# Substitutions in a minibinder against a MazF family protein

The target was a protein from a MazF family toxin-antitoxin system of Enterococcaceae. Its binding site consisted of strands rich in aromatic and aliphatic side chains, bordered by loops carrying many polar and charged residues.

Target sequence: MNSHDVFLIYIPFNDGSGGETRPAIAIRVRSRGSFLILPITSKYENKSKAIKKRYYEIKDLDSAGLNKKSWVDTGNRFELKSNFNPYRVIGHFSEEDIIGLSKMI

Starting minibinder, 67 residues: MTKEKVEELMSAARRVRRAAGPRQGIDAEDFQSLKDLAKKLVPNLSEEEVTALVLLFLVAAGSGFDQ

Co-folded model of the target and the binder:
């Protein structure tokens, strides 16, 4: 797992028909030896003003492996003090988005 | 996943997130306990699938804090 990798999290369906996936970003916290995990969403329009203030709009979707307008939900983050193997890495943030997101975390 | 299994994993994820605040993160023991529970509740997942499932429930557990 590399810092600013975009990866999929998911829940498999009980019937074996596949699963539901959601993107997230992992950011290395070197001082604590941890990863900060933040979910990515395409659901923005119907959120409150307070919630929208914590959403970072991703500028380079292609680099991130995303195919539609998406935001990082910086308000629903958690820190993980363990390494992990991601289910599937789909992209990596561009320098513009690394800098932009850093201003909000 | 049945509704009962979802509720059990969600409850555990919420508990782990609450404990993580004073520790500045989820420690490896708590992360492993969620993986062990996920394996019990949803058999036949690969290690990466177990991890992905646990991370999904950790994300979901935080959604109630933004209300």
């Amino acid at each position: 797992m590399n810092s600013h990798d975009v990866f999929l999290i998911y829940i498999p369906f009980n019937d074996g028909s596949g699963g539901e996936t959601r993107p997230a970003i992992a950011i290395r916290v070197r001082s604590r030896g941890s990863f900060l995990i933040l979910p990515i969403t395409s659901k923005y329009e119907n959120k409150s003003k307070a919630i929208k203030k914590r959403y970072y709009e991703i500028k380079d979707l292609d680099s991130a492996g995303l195919n539609k307008k998406s935001w990082v939900d910086t308000g629903n983050r958690f820190e993980l003090k363990s390494n992990f193997n991601p289910y599937r890495v789909i992209g990596h943030f561009s320098e513009e988005d690394i800098i932009g997101l850093s201003k909000m975390i | 996943m049945t509704k009962e299994k979802v509720e059990e994993l969600m409850s555990a994820a919420r508990r782990v997130r609450r404990a993580a605040g004073p520790r500045q993160g989820i420690d490896a023991e708590d992360f492993q306990s969620l993986k062990d529970l996920a394996k019990k509740l949803v058999p036949n997942l690969s290690e990466e699938e177990v991890t992905a499932l646990v991370l999904l429930f950790l994300v979901a557990a935080g959604s109630g804090f933004d209300q």

All structures and binding effects described here were computed, and none was measured. Each candidate was made from the template, meaning the best design so far, and compared with it.

## Candidate 1

Changing binder arginine 17 to lysine and glutamate 49 to glutamine was expected to reduce affinity. In helix 1, Arg17 had hydrogen-bonded to target Asn76 and the Arg77 backbone while resting against Phe78. Lysine kept only the Phe78 contact, suggesting that its single amine could not replace the branched guanidinium group. Gln49 also loosened contact with target Tyr10 and Tyr87, so either substitution could have contributed.

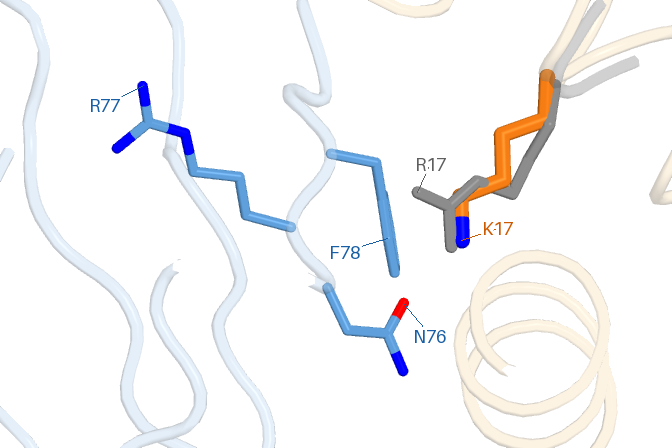
Arginine 17 to lysine beside target Asn76, Arg77 and Phe78, with the old side chain gray, the new one orange and target residues blue. Throughout, dashed lines are the polar contacts of just the one model drawn; the discussion ignores those that don't recur across predictions.

## Candidate 2

Predicted affinity fell sharply with phenylalanine 31 to tyrosine and leucine 58 to glycine. Phe31, in helix 2, had lain against target Leu80 and Phe84, and Leu58, in helix 3, against target Phe78. The variant could not be placed reliably, so its contacts were unknown. Burying a hydroxyl and weakening a helix with glycine were both possible costs.

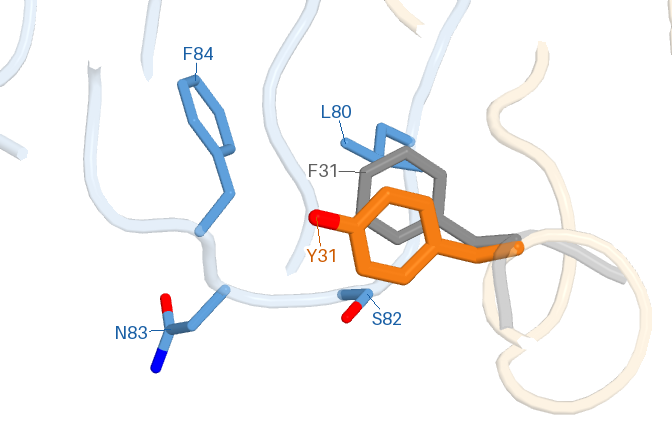
Phenylalanine 31 to tyrosine near target Leu80 and Phe84, with the variant laid onto the template's pose.

## Candidate 3

Glutamine 24 to glycine with serine 63 to proline gave a better predicted binder, which became the template. Both positions were in loops. Gly24 largely gave up target Arg32, whereas Pro63 settled against target Asn76 and made a backbone hydrogen bond to Arg54. Binder Ala52 also gained a backbone bond with target Tyr10. Proline's rigid ring may have steadied its loop, though its effect was not isolated.

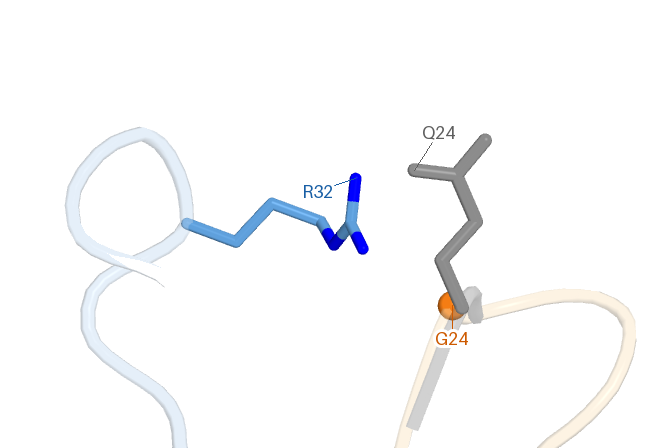
Glutamine 24 to glycine beside target Arg32.

## Candidate 4

The pair leucine 45 to tyrosine and alanine 52 to valine came out far behind in the prediction. Loop residue 45 still touched target Pro12, but Val52, in helix 3, lost target Ile9 and the backbone bond with Tyr10. Contacts with target Lys81, Phe84 and Pro86 were lost elsewhere, suggesting that added bulk at one or both positions had shifted the binder.

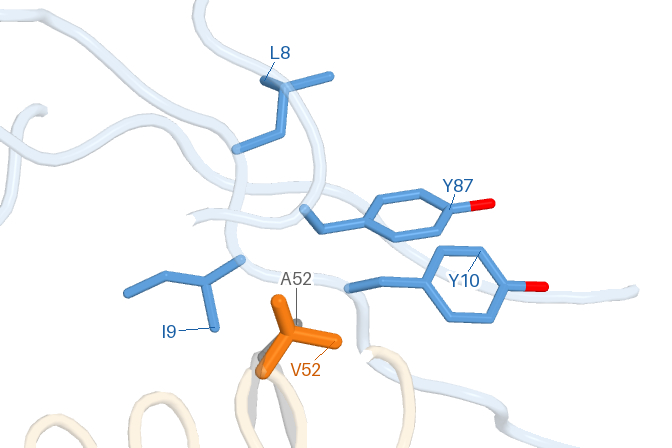
Alanine 52 to valine among target Leu8, Ile9, Tyr10 and Tyr87.

## Candidate 5

Predicted affinity was about unchanged by phenylalanine 31 to threonine and alanine 52 to leucine. Thr31 only grazed target Leu80, and Leu52 exchanged alanine's contacts for one with target Ile11. Binder Phe65 gained target Arg22, but the contacts did not readily explain why the losses were tolerated.

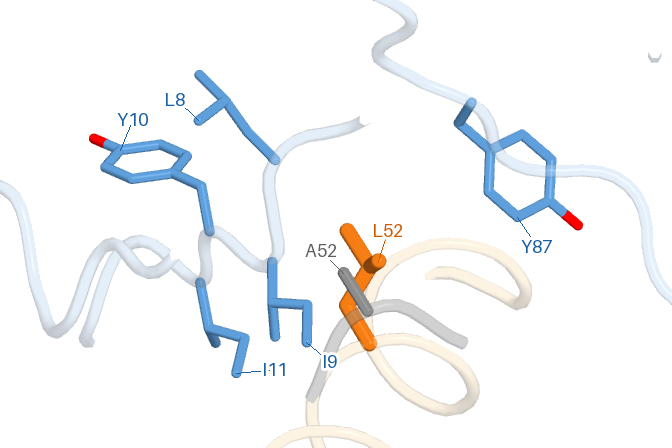
Alanine 52 to leucine near target Ile9, Tyr10, Ile11 and Tyr87.

## Candidate 6

Leucine 55 to tyrosine plus proline 63 to isoleucine was computed to be strongly unfavorable. From helix 3, Leu55 had fitted among target Phe7, Ile9, Phe78 and Phe84. Tyrosine reached target Ile37 and Leu80 but lost Phe84, and its larger, polar-tipped ring may have suited this greasy patch poorly. Ile63 also drew back from target Asn76, offering another explanation.

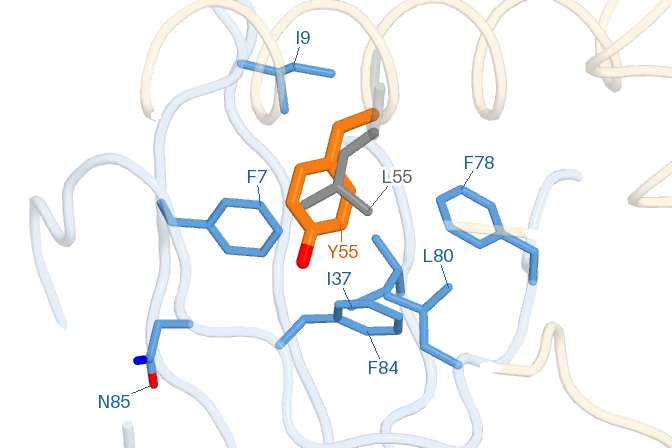
Leucine 55 to tyrosine among target Phe7, Ile9, Ile37, Phe78, Leu80 and Phe84.

## Candidate 7

A much poorer predicted binder resulted from valine 59 to alanine and proline 63 to serine. In helix 3, Ala59 retained the backbone bond to target Asn76 but lost valine's packing with Ile9, Pro39 and Phe78. Ser63 scarcely reached target Asn76. Reduced hydrophobic coverage and a looser loop could both have mattered.

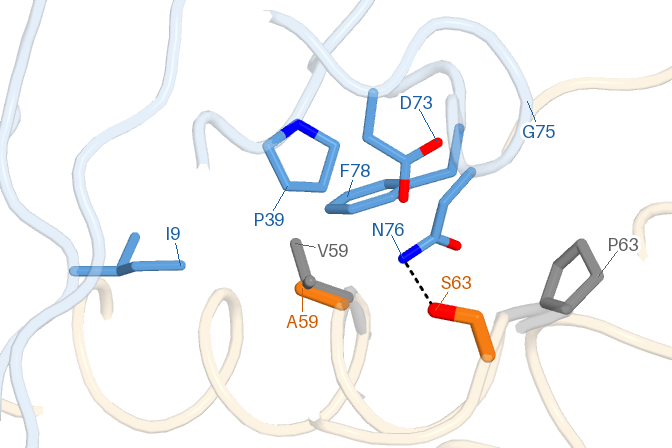
Valine 59 to alanine and proline 63 to serine near target Ile9, Pro39, Asn76 and Phe78.

## Candidate 8

With glutamate 48 to phenylalanine and alanine 52 to glycine, the prediction stayed about level. Phe48, in helix 3, kept target Asn85 and Pro86 and added Tyr87, while Gly52 lost alanine's packing and its backbone bond with target Tyr10. The gains and losses may have cancelled.

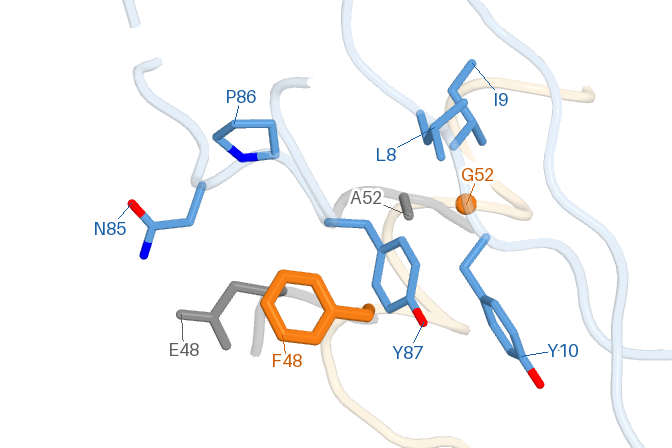
Glutamate 48 to phenylalanine and alanine 52 to glycine near target Ile9, Tyr10, Asn85, Pro86 and Tyr87.

## Candidate 9

Phenylalanine 31 to histidine and valine 42 to leucine were together expected to reduce affinity greatly. His31 kept target Leu80 and hydrogen-bonded to Ser82 but lost Phe84. Loop residue Leu42 made no lasting target contact, and binder Ala52 lost its bond with target Tyr10. Because polar Thr31 had been tolerated in candidate 5, polarity alone was an unconvincing cause; Leu42 might have disturbed the binder's own fold.

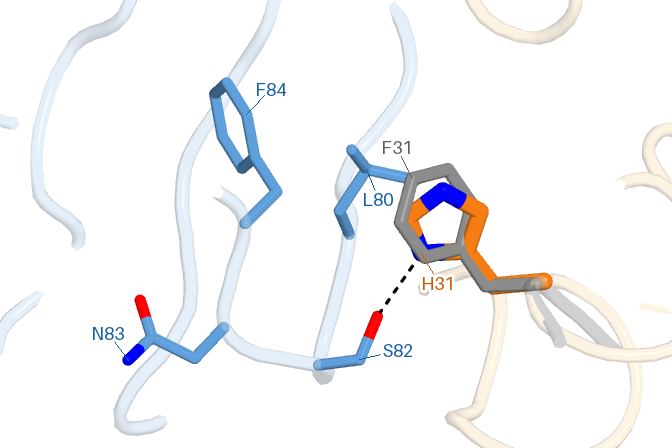
Phenylalanine 31 to histidine beside target Leu80, Ser82 and Phe84.

## Candidate 10

Predicted affinity rose with glycine 24 to glutamine and glycine 25 to isoleucine, and both were carried forward. The two loop glycines had only brushed the target. The restored Gln24 lay against target Phe78 and formed a backbone-to-backbone bond with Glu79, while Ile25 rested on target Glu79 and Lys81. Replacing flexible glycines plausibly helped the loop lie extended along the target strand.

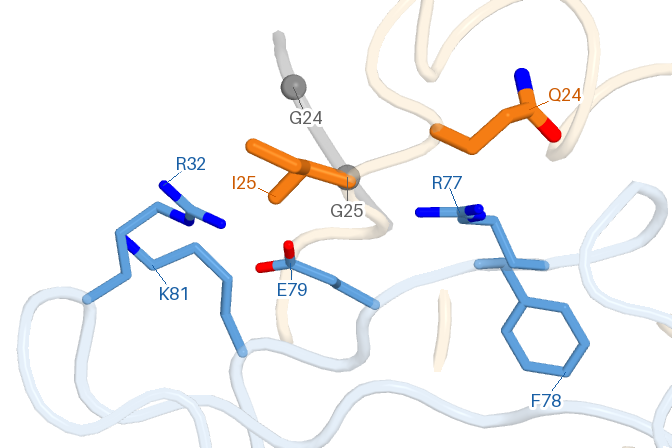
Glycine 24 to glutamine and glycine 25 to isoleucine near target Phe78, Glu79 and Lys81, with the old binder laid onto the new pose.

## Candidate 11

Alanine 28 to glutamate with leucine 56 to glycine came out ahead in the prediction and became the template. Glu28, in helix 2, made firmer contact with target Ser82, while Gly56, in helix 3, surrendered most packing with target Ile9, Tyr10 and Ile11. Binder Met1 lost its contacts, but Lys3, Glu48 and Leu53 gained target Asp15, Tyr87 and Tyr10, respectively. Removing an interface leucine is usually costly; here it may have let the binder settle differently, though neither substitution was tested alone.

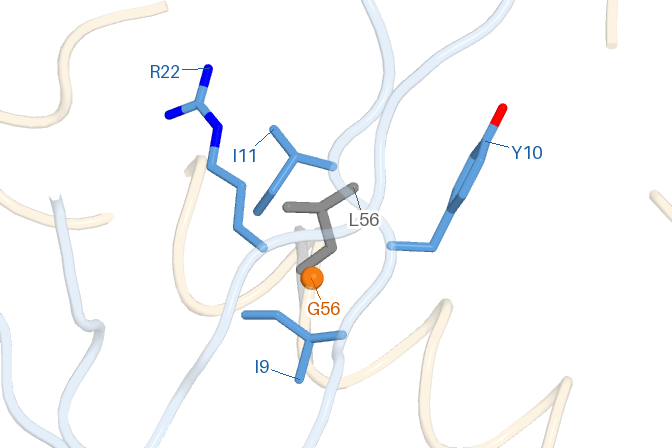
Leucine 56 to glycine near target Ile9, Tyr10, Ile11 and Arg22.

## Candidate 12

Combining arginine 17 to proline with glutamine 67 to isoleucine was computed to be unfavorable. Pro17 lost all of arginine's contacts with target Asn76, Arg77 and Phe78, and may also have distorted helix 1. At the binder's C-terminus, Ile67 still made backbone bonds but lacked glutamine's hydrogen bond to target Pro12 and its packing with Asn14.

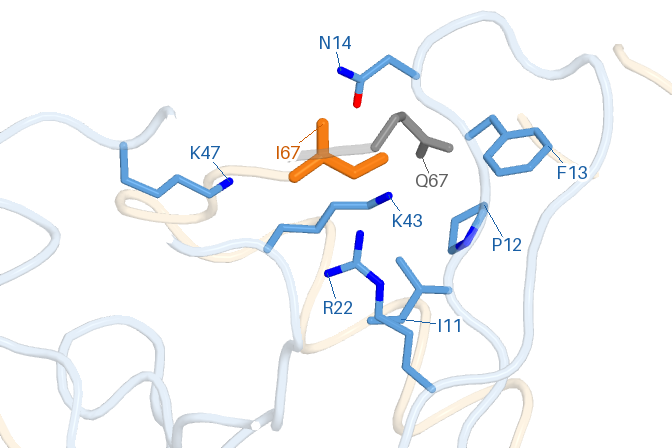
Glutamine 67 to isoleucine near target Pro12, Asn14, Arg22, Lys43 and Lys47.

## Candidate 13

Lysine 5 to glutamine and glutamate 28 to alanine left predicted affinity essentially unchanged. Position 5, in helix 1, had no persistent target contact in either form, and Ala28 retreated from target Ser82. That contact therefore seemed dispensable, pointing indirectly to Gly56 as the main contributor in candidate 11.

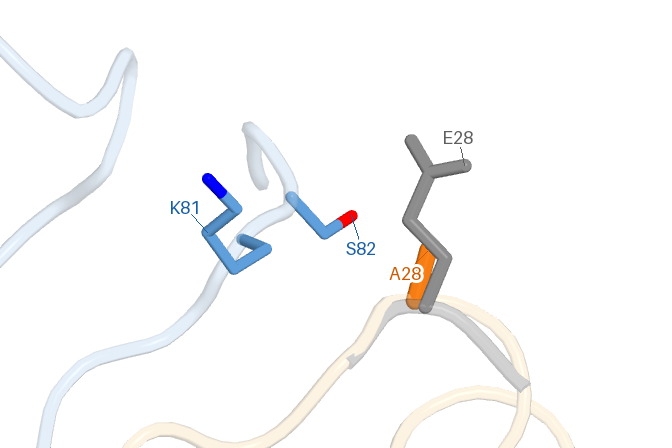
Glutamate 28 to alanine beside target Lys81 and Ser82.

## Candidate 14

A comparable predicted binder came from valine 6 to phenylalanine and glutamate 28 to alanine. In helix 1, Phe6 kept target Pro12 and extended to Asn14 and Gly16. Ala28 again loosened from target Ser82, while binder Lys3 and Pro63 lost their contacts. Covering more of this polar target loop apparently brought no net benefit.

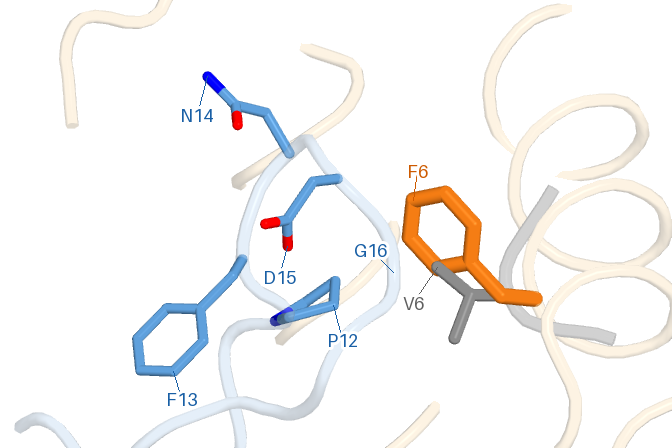
Valine 6 to phenylalanine along target Pro12 through Gly16.

## Candidate 15

Alanine 52 to isoleucine plus phenylalanine 57 to methionine, both in helix 3, was computed to be roughly neutral. Ile52 preserved alanine's contacts, including the backbone bond with target Tyr10, and Met57 took over the packing with target Pro12. Since isoleucine is branched like valine and larger, simple crowding at position 52 became a weak explanation for candidate 4.

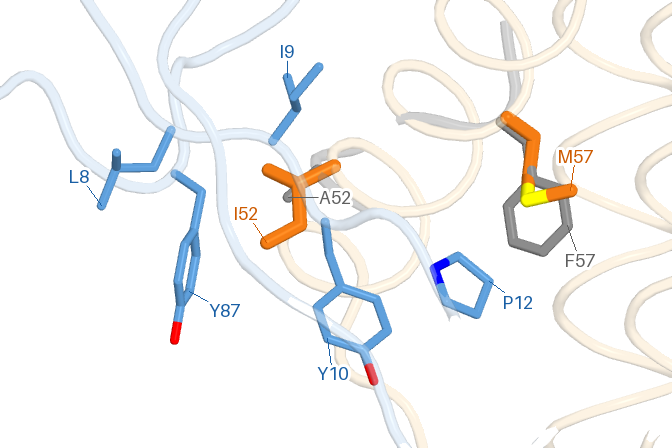
Alanine 52 to isoleucine and phenylalanine 57 to methionine near target Ile9, Tyr10, Pro12 and Tyr87.

## Candidate 16

The prediction hardly moved for phenylalanine 31 to isoleucine and glutamate 48 to valine. Ile31 still met target Leu80, and Val48 still met target Asn85, Pro86 and Tyr87. Neither the aromatic ring nor the negative charge appeared essential to this packing.

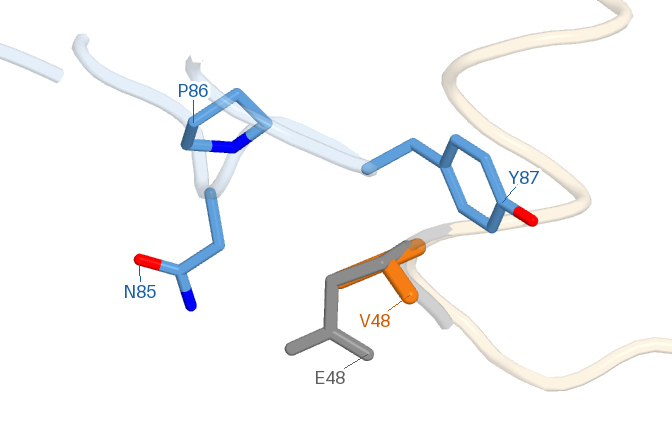
Glutamate 48 to valine beside target Asn85, Pro86 and Tyr87.

## Candidate 17

Glutamine 24 to asparagine with alanine 52 to serine was expected to leave affinity about the same. The shorter Asn24 preserved the contacts with target Phe78 and Glu79. Ser52 added hydrogen bonds to the backbone of target Leu8 and Tyr10 but lost Ile9. Those bonds may only have repaid the cost of removing water from the hydroxyl.

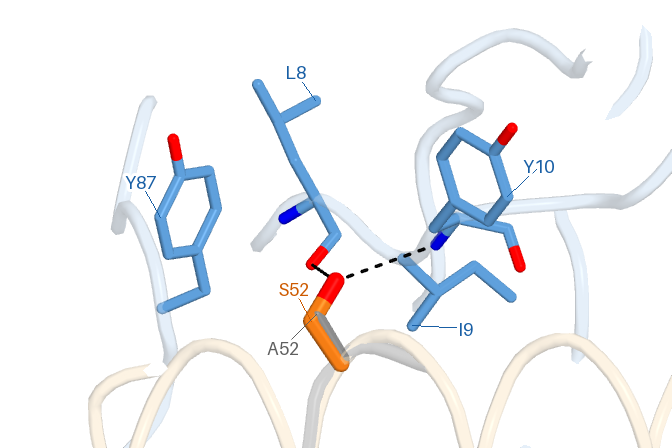
Alanine 52 to serine among target Leu8, Ile9, Tyr10 and Tyr87.

## Candidate 18

Predicted affinity held about steady after glycine 62 to asparagine and proline 63 to histidine. His63 had no consistent target contact, but its loop neighbor Asn62 took up the packing against target Asn76, possibly compensating for the missing proline.

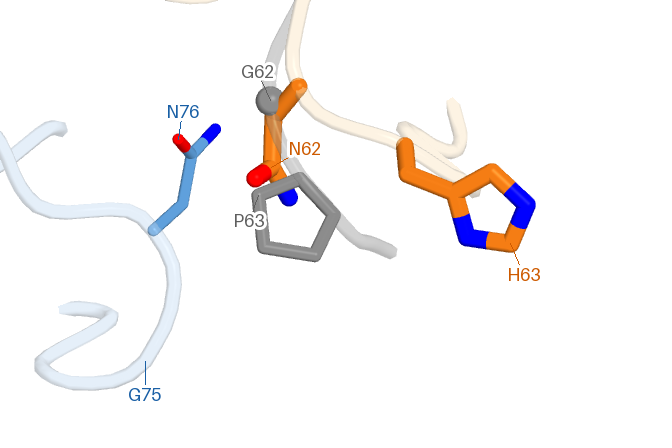
Glycine 62 to asparagine and proline 63 to histidine beside target Gly75 and Asn76.

## Candidate 19

Lysine 3 to serine and glutamine 67 to isoleucine came out about even in the prediction. Ser3, in helix 1, largely released target Asp15. Ile67 traded target Pro12 and Asn14 for Phe13 while keeping backbone bonds to Arg22 and Lys43. Its tolerance here suggested that Pro17 had been the main liability in candidate 12.

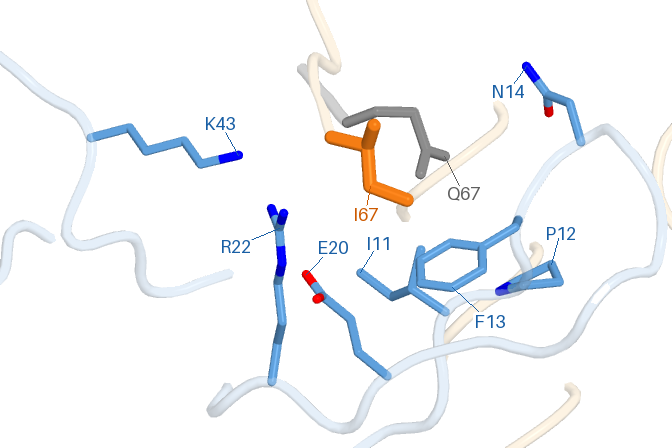
Glutamine 67 to isoleucine near target Pro12, Phe13, Asn14, Arg22 and Lys43.

## The overall best design

Candidate 11 ranked best and was a far better predicted binder than the start. It differed by glycine 25 to isoleucine, alanine 28 to glutamate, leucine 56 to glycine and serine 63 to proline; position 24 had returned to glutamine.

Final sequence: MTKEKVEELMSAARRVRRAAGPRQIIDEEDFQSLKDLAKKLVPNLSEEEVTALVLGFLVAAGPGFDQ

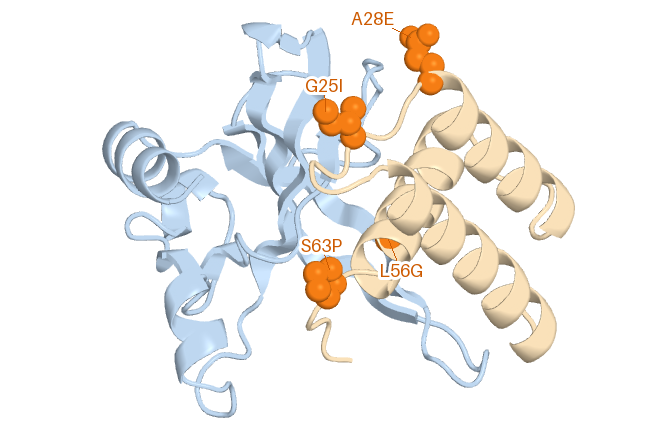
The whole final complex, with the target pale blue, the binder pale orange and side chains that differ from the start as orange spheres.

## What this target wants from a binder

The predictions favored aliphatic side chains at binder positions 55 and 59, with leucine and valine covering the target's hydrophobic patch around Phe7, Ile9, Pro39 and Phe78, supported by binder Leu58. Beside that patch, they favored Arg17 for hydrogen bonding to target Asn76 and Arg77, and a Gln24, Ile25, Ile26 loop pairing with the backbone of target Glu79 and Lys81. Packing against target Asn76 also seemed useful, whether from binder position 63 or 62.

Glycine was preferred at binder position 56, at least alongside Glu28. Positions 3, 6, 28, 48, 57 and 67 accepted the alternatives tried, while results at 31 and 52 varied with the side chain and its partner substitution.

The predictions argued against replacing binder Arg17, and strongly against the pairs containing Tyr55, Ala59, Tyr31 with Gly58, His31 with Leu42, or Tyr45 with Val52. Since substitutions came in pairs, blame on any single residue remained an inference. Overall, the favored designs preserved the central hydrophobic fit and the backbone pairing, whereas extra contacts at the rim often left predicted affinity unchanged.